# Fitting a minibinder to the helix ends and loops of hemerythrin

The binder covered a surface of hemerythrin, from Pseudomonadota, formed by two neighbouring loops and the helix ends that flank them. All structures and effects on binding described here were computed, and none was measured.

Target sequence: MAFFNWTNDLASSNPQIDSDHKHLIDLLNQLHDAMSSGKGNAVLGNILDELIKYTATHFKREETLMQQIGYVDYVSHKAEHDKFVGEALALQNRFKTGAAMLTVSVFNFLSNWLRDHIKSRDVKLGQALLAKK

Starting binder, 86 residues: SEEEKEEIEEVMIEDYKEFRKALKKNKGDPEKMKEAFKDLKKDMRKDSYELIKKKGFATEIADSQMKFFIAQAKDVLEKRIKADKQ

Backbone model:
């Protein structure tokens, strides 16, 4: 059923961050299931909208936490967030206008980006947050 | 395989580009837009069949991808026709 499964190497030691990531994974799996089932563009668009909106909100939560602890990697971590949100919004616009179709390659970009970002950035952030308690 | 899905989508993206050009060319003419969609379905079905037969791609993967892209294009057609009426 699930294309993207939660694994222990994604755990950040921060309950809020892990909860957000599990919800993003759930939205990604909903998108995958809708694409595999041949759902229409309204359904696909709604899931994509919710995914992007939740991603942006989650990133703001991480950035606030990073600022609160004076996180050494704040600038580079935020830069990854800003780049992804920009790319996701451009995708959303092209899909909604019909300029581009939603494809497996686009889905793989979103899912691989999230997995890699969590492992390389958010796990470290969670450890830094734990150390400040 | 992921390589099969990527090759299939590349072919379908090219078919979709031609469909988009035809929609633009026939703005305000819903019957010609519907004919362009019929041509898209024919092209995508032909391309799916050729990938299965000539490259040995899995029938289920090719059919699933084709149907997904046809559904997206149908929604674009319907939205474009509705916009022209307004």
């Amino acid at each position: 059923m699930a294309f993207f499964n939660w694994t222990n190497d994604l755990a950040s030691s921060n309950p809020q961050i892990d909860s957000d990531h599990k919800h993003l994974i759930d939205l990604l799996n909903q998108l995958h299931d809708a694409m595999s089932s041949g759902k229409g563009n309204a359904v696909l668009g709604n899931i994509l909208d919710e995914l992007i909106k939740y991603t942006a909100t989650h990133f703001k939560r991480e950035e606030t936490l990073m600022q609160q602890i004076g996180y050494v990697d704040y600038v580079s971590h935020k830069a990854e967030h800003d780049k992804f949100v920009g790319e996701a919004l451009a995708l959303q616009n092209r899909f909604k206008t019909g300029a581009a179709m939603l494809t497996v390659s686009v889905f793989n970009f979103l899912s691989n980006w999230l997995r890699d970002h969590i492992k390389s950035r958010d796990v470290k952030l969670g450890q830094a947050l734990l150390a400040k308690k | 395989s992921e390589e099969e899905k990527e090759e299939i989508e590349e072919v379908m993206i090219e078919d979709y580009k031609e469909f988009r050009k035809a929609l633009k060319k026939n703005k305000g003419d819903p019957e010609k837009m519907k004919e362009a969609f019929k041509d898209l379905k024919k092209d995508m079905r032909k391309d799916s069949y050729e990938l299965i037969k000539k490259k040995g791609f899995a029938t289920e993967i090719a059919d699933s991808q084709m149907k997904f892209f046809i559904a997206q294009a149908k929604d674009v057609l319907e939205k474009r026709i509705k916009a022209d009426k307004q």

One target loop ran from Gly38 to Gly40, the other from Gly98 to Thr103, leading into a helix that began with Val104 and Ser105. The binder faced them with its first and third helices. Each variant was made from the best design so far, the incumbent, and compared with it.

## 1. Phenylalanine in place of Gln72

Phenylalanine in place of the binder's Gln72 was predicted to impair binding severely. On the third helix, glutamine had bridged the target's Asn41, Met101 and Leu102, hydrogen bonding to Asn41 through its own backbone and also to the backbone of Leu102. The variant could not be placed reliably on the target, perhaps because a bulky ring cannot reproduce the amide's bonding.

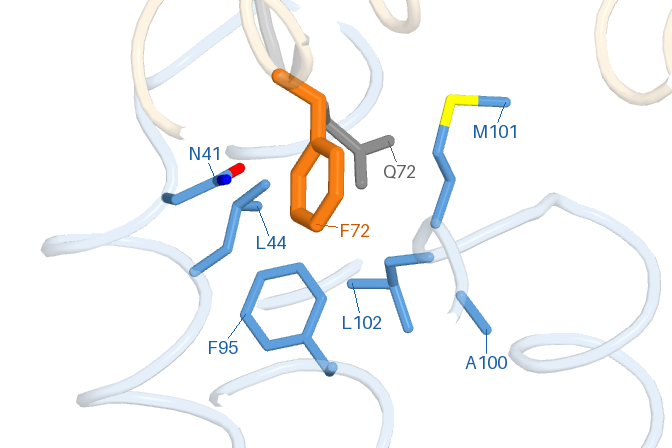
Phenylalanine (orange) in place of Gln72 (gray), laid onto the earlier design's pose, with target residues including Asn41, Met101 and Leu102 in blue. Only one of the repeated predictions is pictured each time, with dashes for its possible hydrogen bonds; the text follows the consensus of the predictions, so the two can differ.

## 2. Methionine in place of Phe69

With methionine in place of Phe69, predicted binding was essentially unchanged. The ring had rested against the target's Met101 and Thr103, whereas methionine reached only Met101. Small gains elsewhere, including binder Gln72 against target Leu44, may have offset the loss. The starting design remained the incumbent.

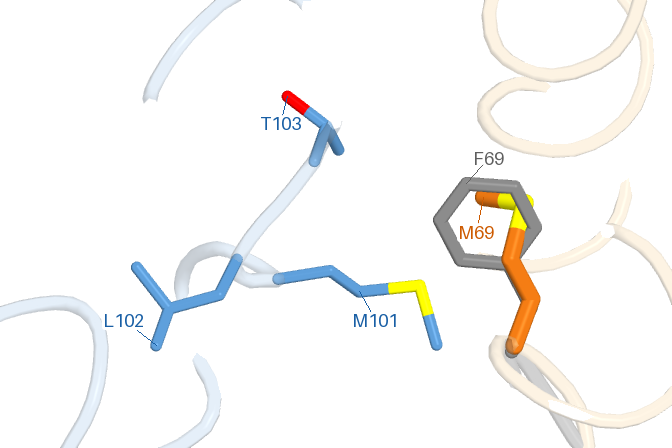
Methionine in place of Phe69, with the target's Met101, Leu102 and Thr103.

## 3. Leucine in place of Glu6

Leucine in place of Glu6 gave a variant expected to be a stronger binder. On the first helix, glutamate had only grazed the target's Ser105; leucine lay against both Ser105 and Val104. A nonpolar side chain plausibly made a better neighbour for valine than a charged one. Leu6 was carried forward.

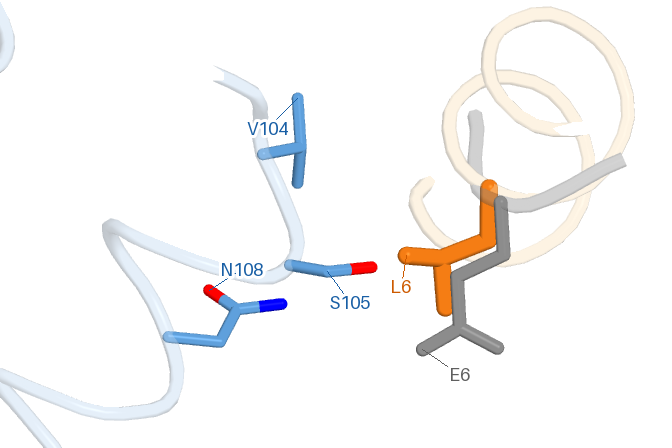
Leucine in place of Glu6, with the target's Val104, Ser105 and Asn108.

## 4. Isoleucine in place of Phe68

The variant with isoleucine in place of Phe68 outperformed the incumbent in silico. Phenylalanine had touched the target's Met35, Leu44 and Leu102, while isoleucine kept only Met35. Elsewhere, binder Lys67 gained contact with target Ser37 and Gly38, and binder Glu9 formed a hydrogen bond to Thr103, although the first helix lost some packing. The smaller side chain may have let the third helix settle differently. Ile68 was kept.

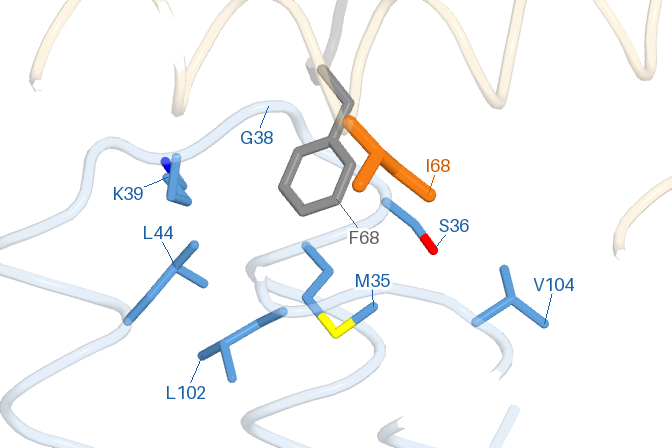
Isoleucine in place of Phe68, with target residues including Met35, Leu44 and Leu102.

## 5. Tyrosine in place of Ser64

Tyrosine in place of Ser64 made the design less likely to bind, by the model. Serine had made no lasting contact, whereas tyrosine hydrogen bonded to the target's His32 and Ser36 and leaned on Ser36 and Val104. However, binder Glu2 lost its hydrogen bond to Asn108, and Leu6 lost touch with Ser105. The large ring may have won its contacts by displacing the first helix.

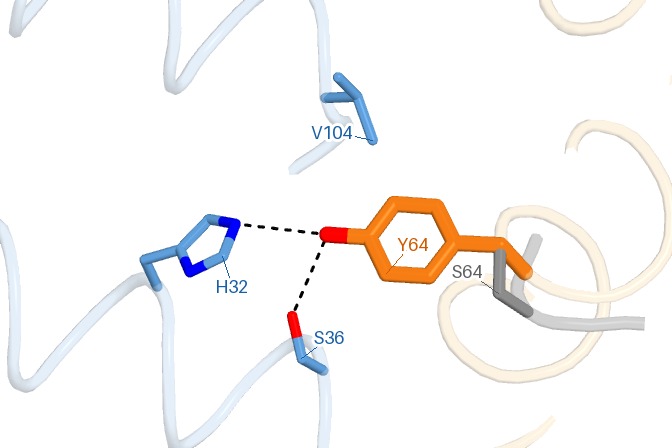
Tyrosine in place of Ser64, with the target's His32, Ser36 and Val104.

## 6. Alanine in place of Pro30

Alanine in place of Pro30 left predicted binding about where it was. The position lay in the binder's second helix, away from the interface, and neither residue made steady contact with the target. The incumbent kept its proline.

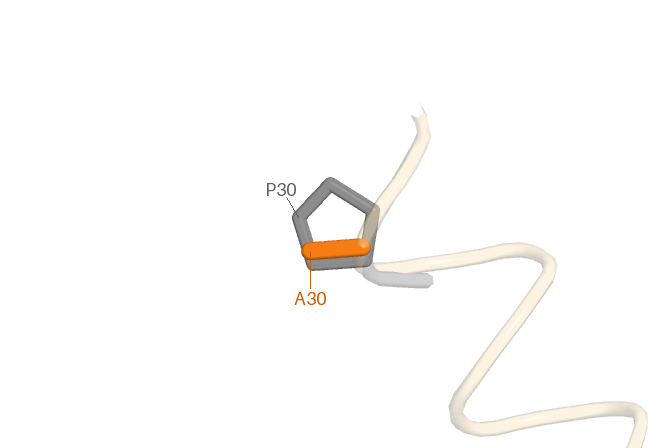
Alanine in place of Pro30, with no target residue close enough to be drawn.

## 7. Glutamine in place of Glu9

Predicted binding was far weaker with glutamine in place of Glu9. Glutamate had hydrogen bonded to the target's Thr103 and Ser105 and to the backbone of Val104 and Ser105. Glutamine kept most of this bonding but lost the bond to Thr103 and the close packing, and binder Lys67 and Ala71 slipped from the region around Gly38. The first turn of a helix exposes backbone NH groups that suit a negative charge, so the neutral amide was probably a poorer partner.

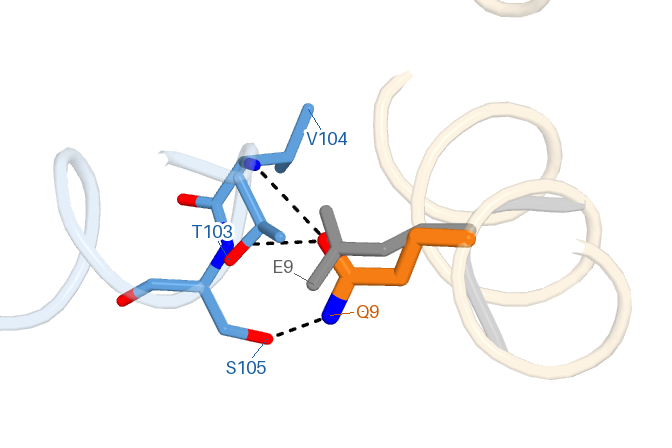
Glutamine in place of Glu9, with the target's Thr103, Val104 and Ser105.

## 8. Leucine in place of Ala71

Leucine in place of Ala71 underperformed in silico. Both residues touched the target's Gly38, so the extra bulk found no new partner, while binder Lys67 lost its contacts with Ser37 and Gly38. The longer side chain may have held the third helix away from this loop.

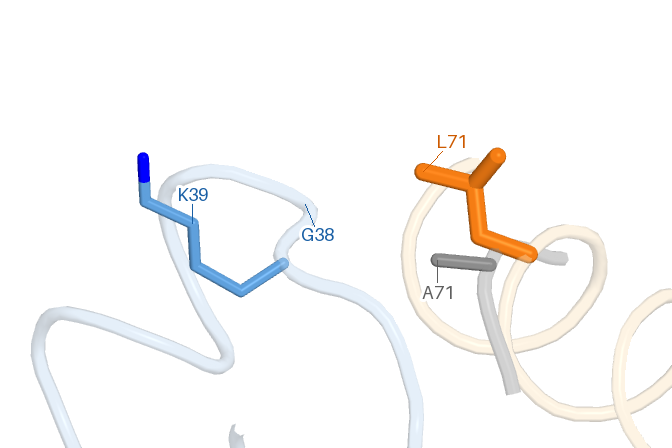
Leucine in place of Ala71, with the target's Gly38 and Lys39.

## 9. Isoleucine in place of Tyr16

With isoleucine in place of Tyr16, the design was about as likely to bind, by the model. Isoleucine preserved the contact with the target's Met101 but could not make tyrosine's hydrogen bond to the Gly98 backbone. Binder Arg20 also lost packing against Gly98 and Ala99, and Glu9 lost its bond to Thr103. These interactions were apparently dispensable here, but the change offered no advantage and Tyr16 stayed.

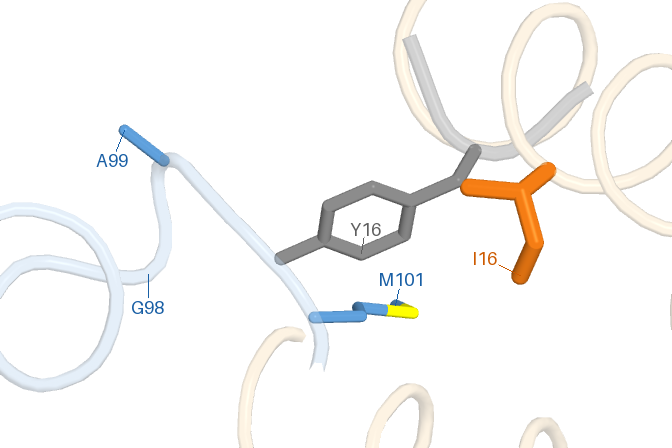
Isoleucine in place of Tyr16, with the target's Gly98, Ala99 and Met101.

## 10. Leucine in place of Asp75

Leucine in place of Asp75 produced a variant expected to be a much weaker binder. Aspartate had nestled against the target's Gly40 and Asn41 and hydrogen bonded to the Asn41 backbone, at the start of another helix. With leucine, no dependable arrangement of the complex emerged. A hydrocarbon side chain cannot accept that bond and would probably leave the backbone NH without a partner.

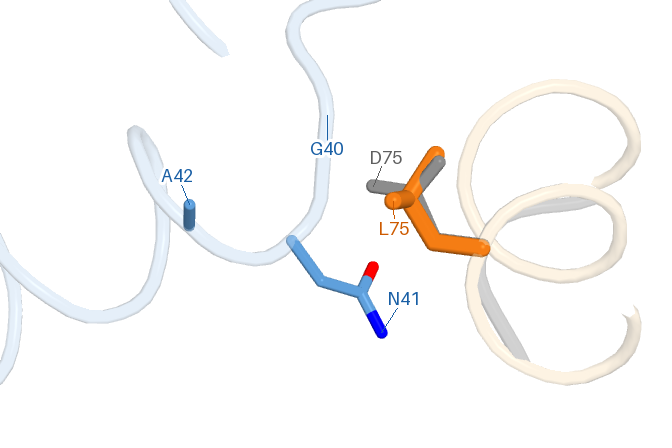
Leucine in place of Asp75, with the target's Gly40, Asn41 and Ala42.

## 11. Asparagine in place of Lys67

Asparagine in place of Lys67 was predicted to impair binding. Lysine had stretched along the target's Ser37 and Gly38, where a helix ends, but asparagine made no persistent contact. It was probably too short to reach, and it lacked the positive charge that can complement the carbonyl groups at the end of a helix.

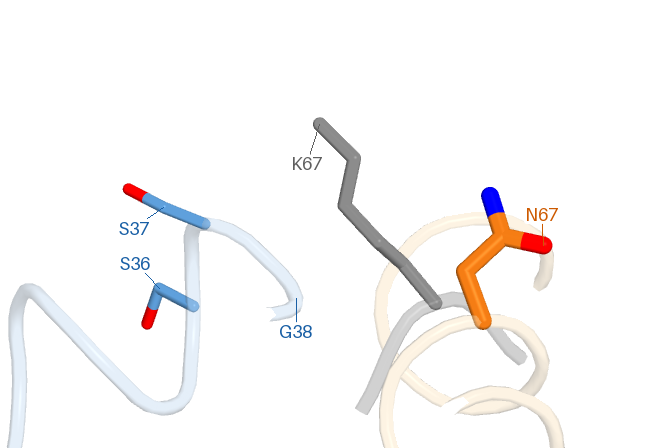
Asparagine in place of Lys67, with the target's Ser36, Ser37 and Gly38.

## 12. Glutamate in place of Gln72

With glutamate in place of Gln72, the design was far less likely to bind, by the model. Glutamine had sat among the target's Asn41, Leu44, Met101 and Leu102, bonded to the Leu102 backbone; the variant had no well-defined position on the target. Glutamate has nearly the same shape, but its side chain cannot donate a hydrogen bond, and its charge would be costly to bury. Together with the phenylalanine result, this suggested a need for the amide itself.

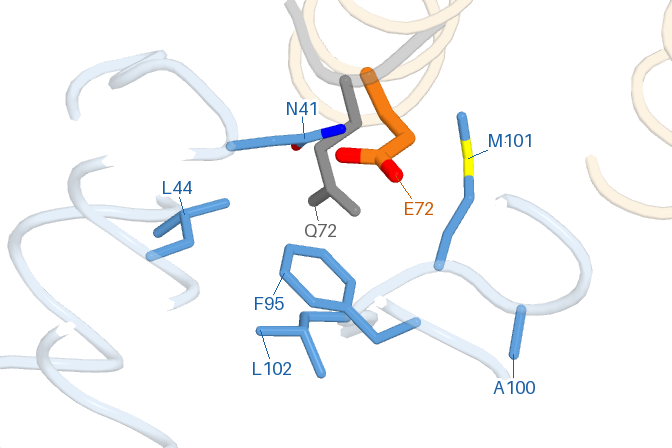
Glutamate in place of Gln72, laid onto the earlier design's pose, with target residues including Asn41, Leu44, Met101 and Leu102.

## 13. Alanine in place of Glu9

The variant with alanine in place of Glu9 underperformed by a wide margin in silico. Glutamate's hydrogen bonds to the target's Thr103, Val104 and Ser105 all disappeared, leaving only a faint contact with Thr103. A new contact between binder Leu6 and Val104 did not compensate. Since neither alanine nor glutamine could substitute, the carboxylate appeared to be what mattered.

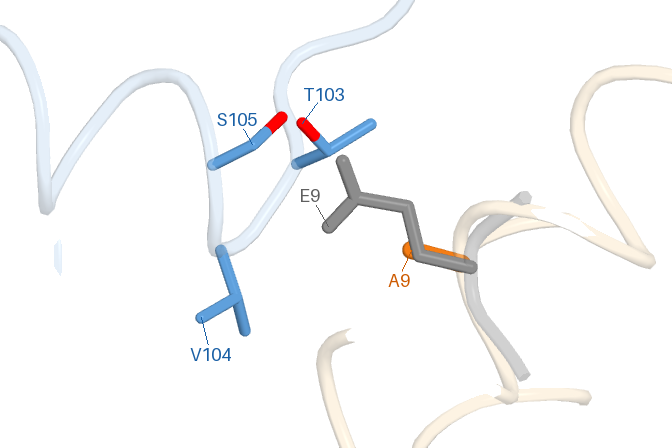
Alanine in place of Glu9, with the target's Thr103, Val104 and Ser105.

## 14. Glutamate in place of Lys67

Glutamate in place of Lys67 was predicted to impair binding greatly. Like asparagine, it gave up lysine's contacts with the target's Ser37 and Gly38, so lost contact alone did not explain the larger penalty. Its negative charge may have been repelled by the carbonyl groups at that helix end.

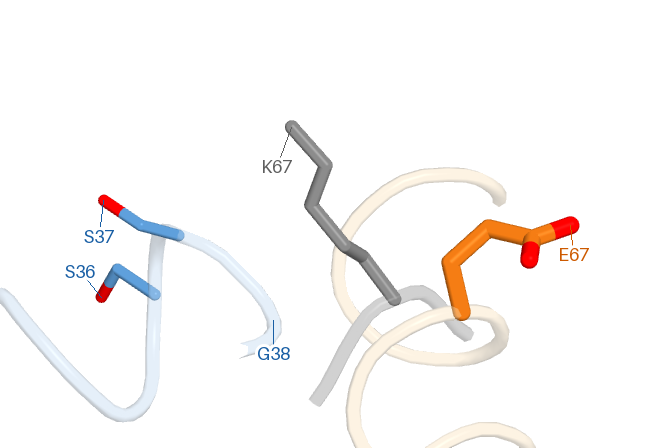
Glutamate in place of Lys67, with the target's Ser36, Ser37 and Gly38.

## 15. Leucine in place of Phe69

Predicted binding was stronger with leucine in place of Phe69. Unlike methionine earlier, leucine kept the ring's contacts with both Met101 and Thr103 of the target. Binder Ile13 regained contact with Thr103, although Glu9 lost its hydrogen bond to that residue. The compact, branched side chain may have fitted the loop more snugly. This variant became the incumbent.

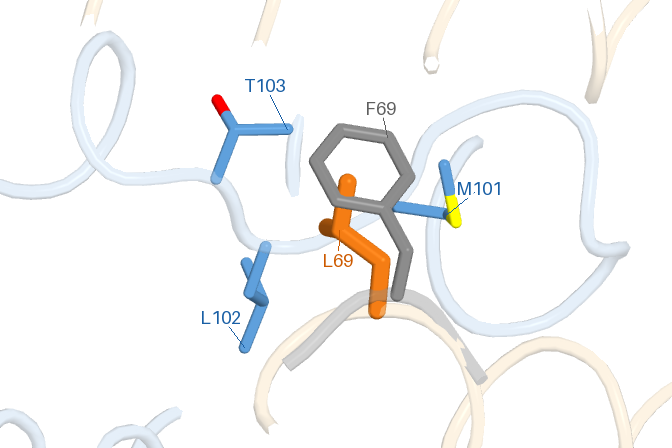
Leucine in place of Phe69, with the target's Met101, Leu102 and Thr103.

## 16. Glutamine in place of Glu4, leucine in place of Met12 and proline in place of Ala71

Together, glutamine in place of Glu4, leucine in place of Met12 and proline in place of Ala71 were predicted to improve binding. Binder positions 4 and 12 had no steady contact with the target before or after. Proline touched the target's Gly38 as alanine had, and binder Glu9 recovered its hydrogen bond to Thr103. The contacts explained little, and no single change could be credited. All three were carried forward.

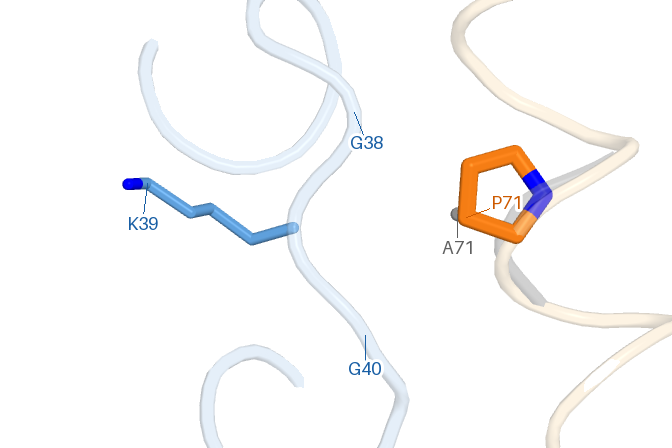
Proline in place of Ala71, with the target's Gly38, Lys39 and Gly40.

## The resulting design

The last incumbent was the best overall, carrying Gln4, Leu6, Leu12, Ile68, Leu69 and Pro71. It was expected to be a far stronger binder than the starting design, and its interface was modelled with confidence.

Final binder: SEEQKLEIEEVLIEDYKEFRKALKKNKGDPEKMKEAFKDLKKDMRKDSYELIKKKGFATEIADSQMKILIPQAKDVLEKRIKADKQ

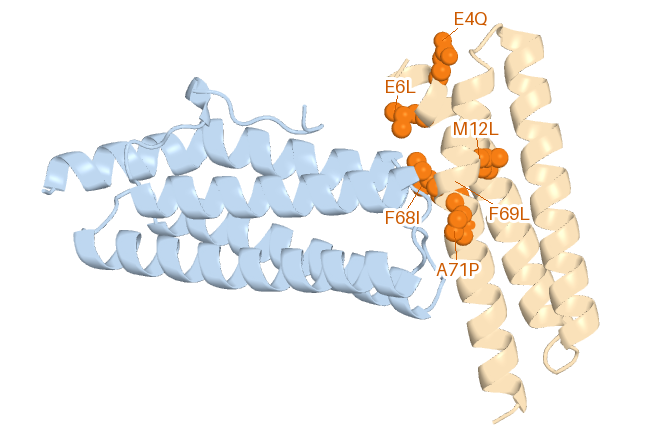
The whole final complex, with the target in pale blue, the binder in pale orange and the side chains that differ from the start as orange spheres.

## What this target wanted from a binder

The predictions favoured three polar anchors on the binder, each paired with exposed target backbone: the carboxylate of Glu9 at Val104 and Ser105, the amide of Gln72 at Leu102, and Asp75 at Asn41. Every replacement tried at these positions carried a large predicted penalty, even the near matches in shape. A long, positive side chain was also preferred at binder position 67, beside the target's Ser37 and Gly38.

Around these anchors, the predictions favoured medium-sized, branched hydrophobic residues: Leu6 against the target's Val104 and Ser105, Ile68 against Met35, and Leu69 against Met101 and Thr103. Binder position 71, facing Gly38, accommodated compact alanine or proline, and position 16 tolerated either tyrosine or isoleucine against Met101. The things to avoid were negative charge at binder positions 67 and 72, loss of the acid at 9 or 75, and bulky side chains at 64 or 71, which came at the cost of contacts elsewhere.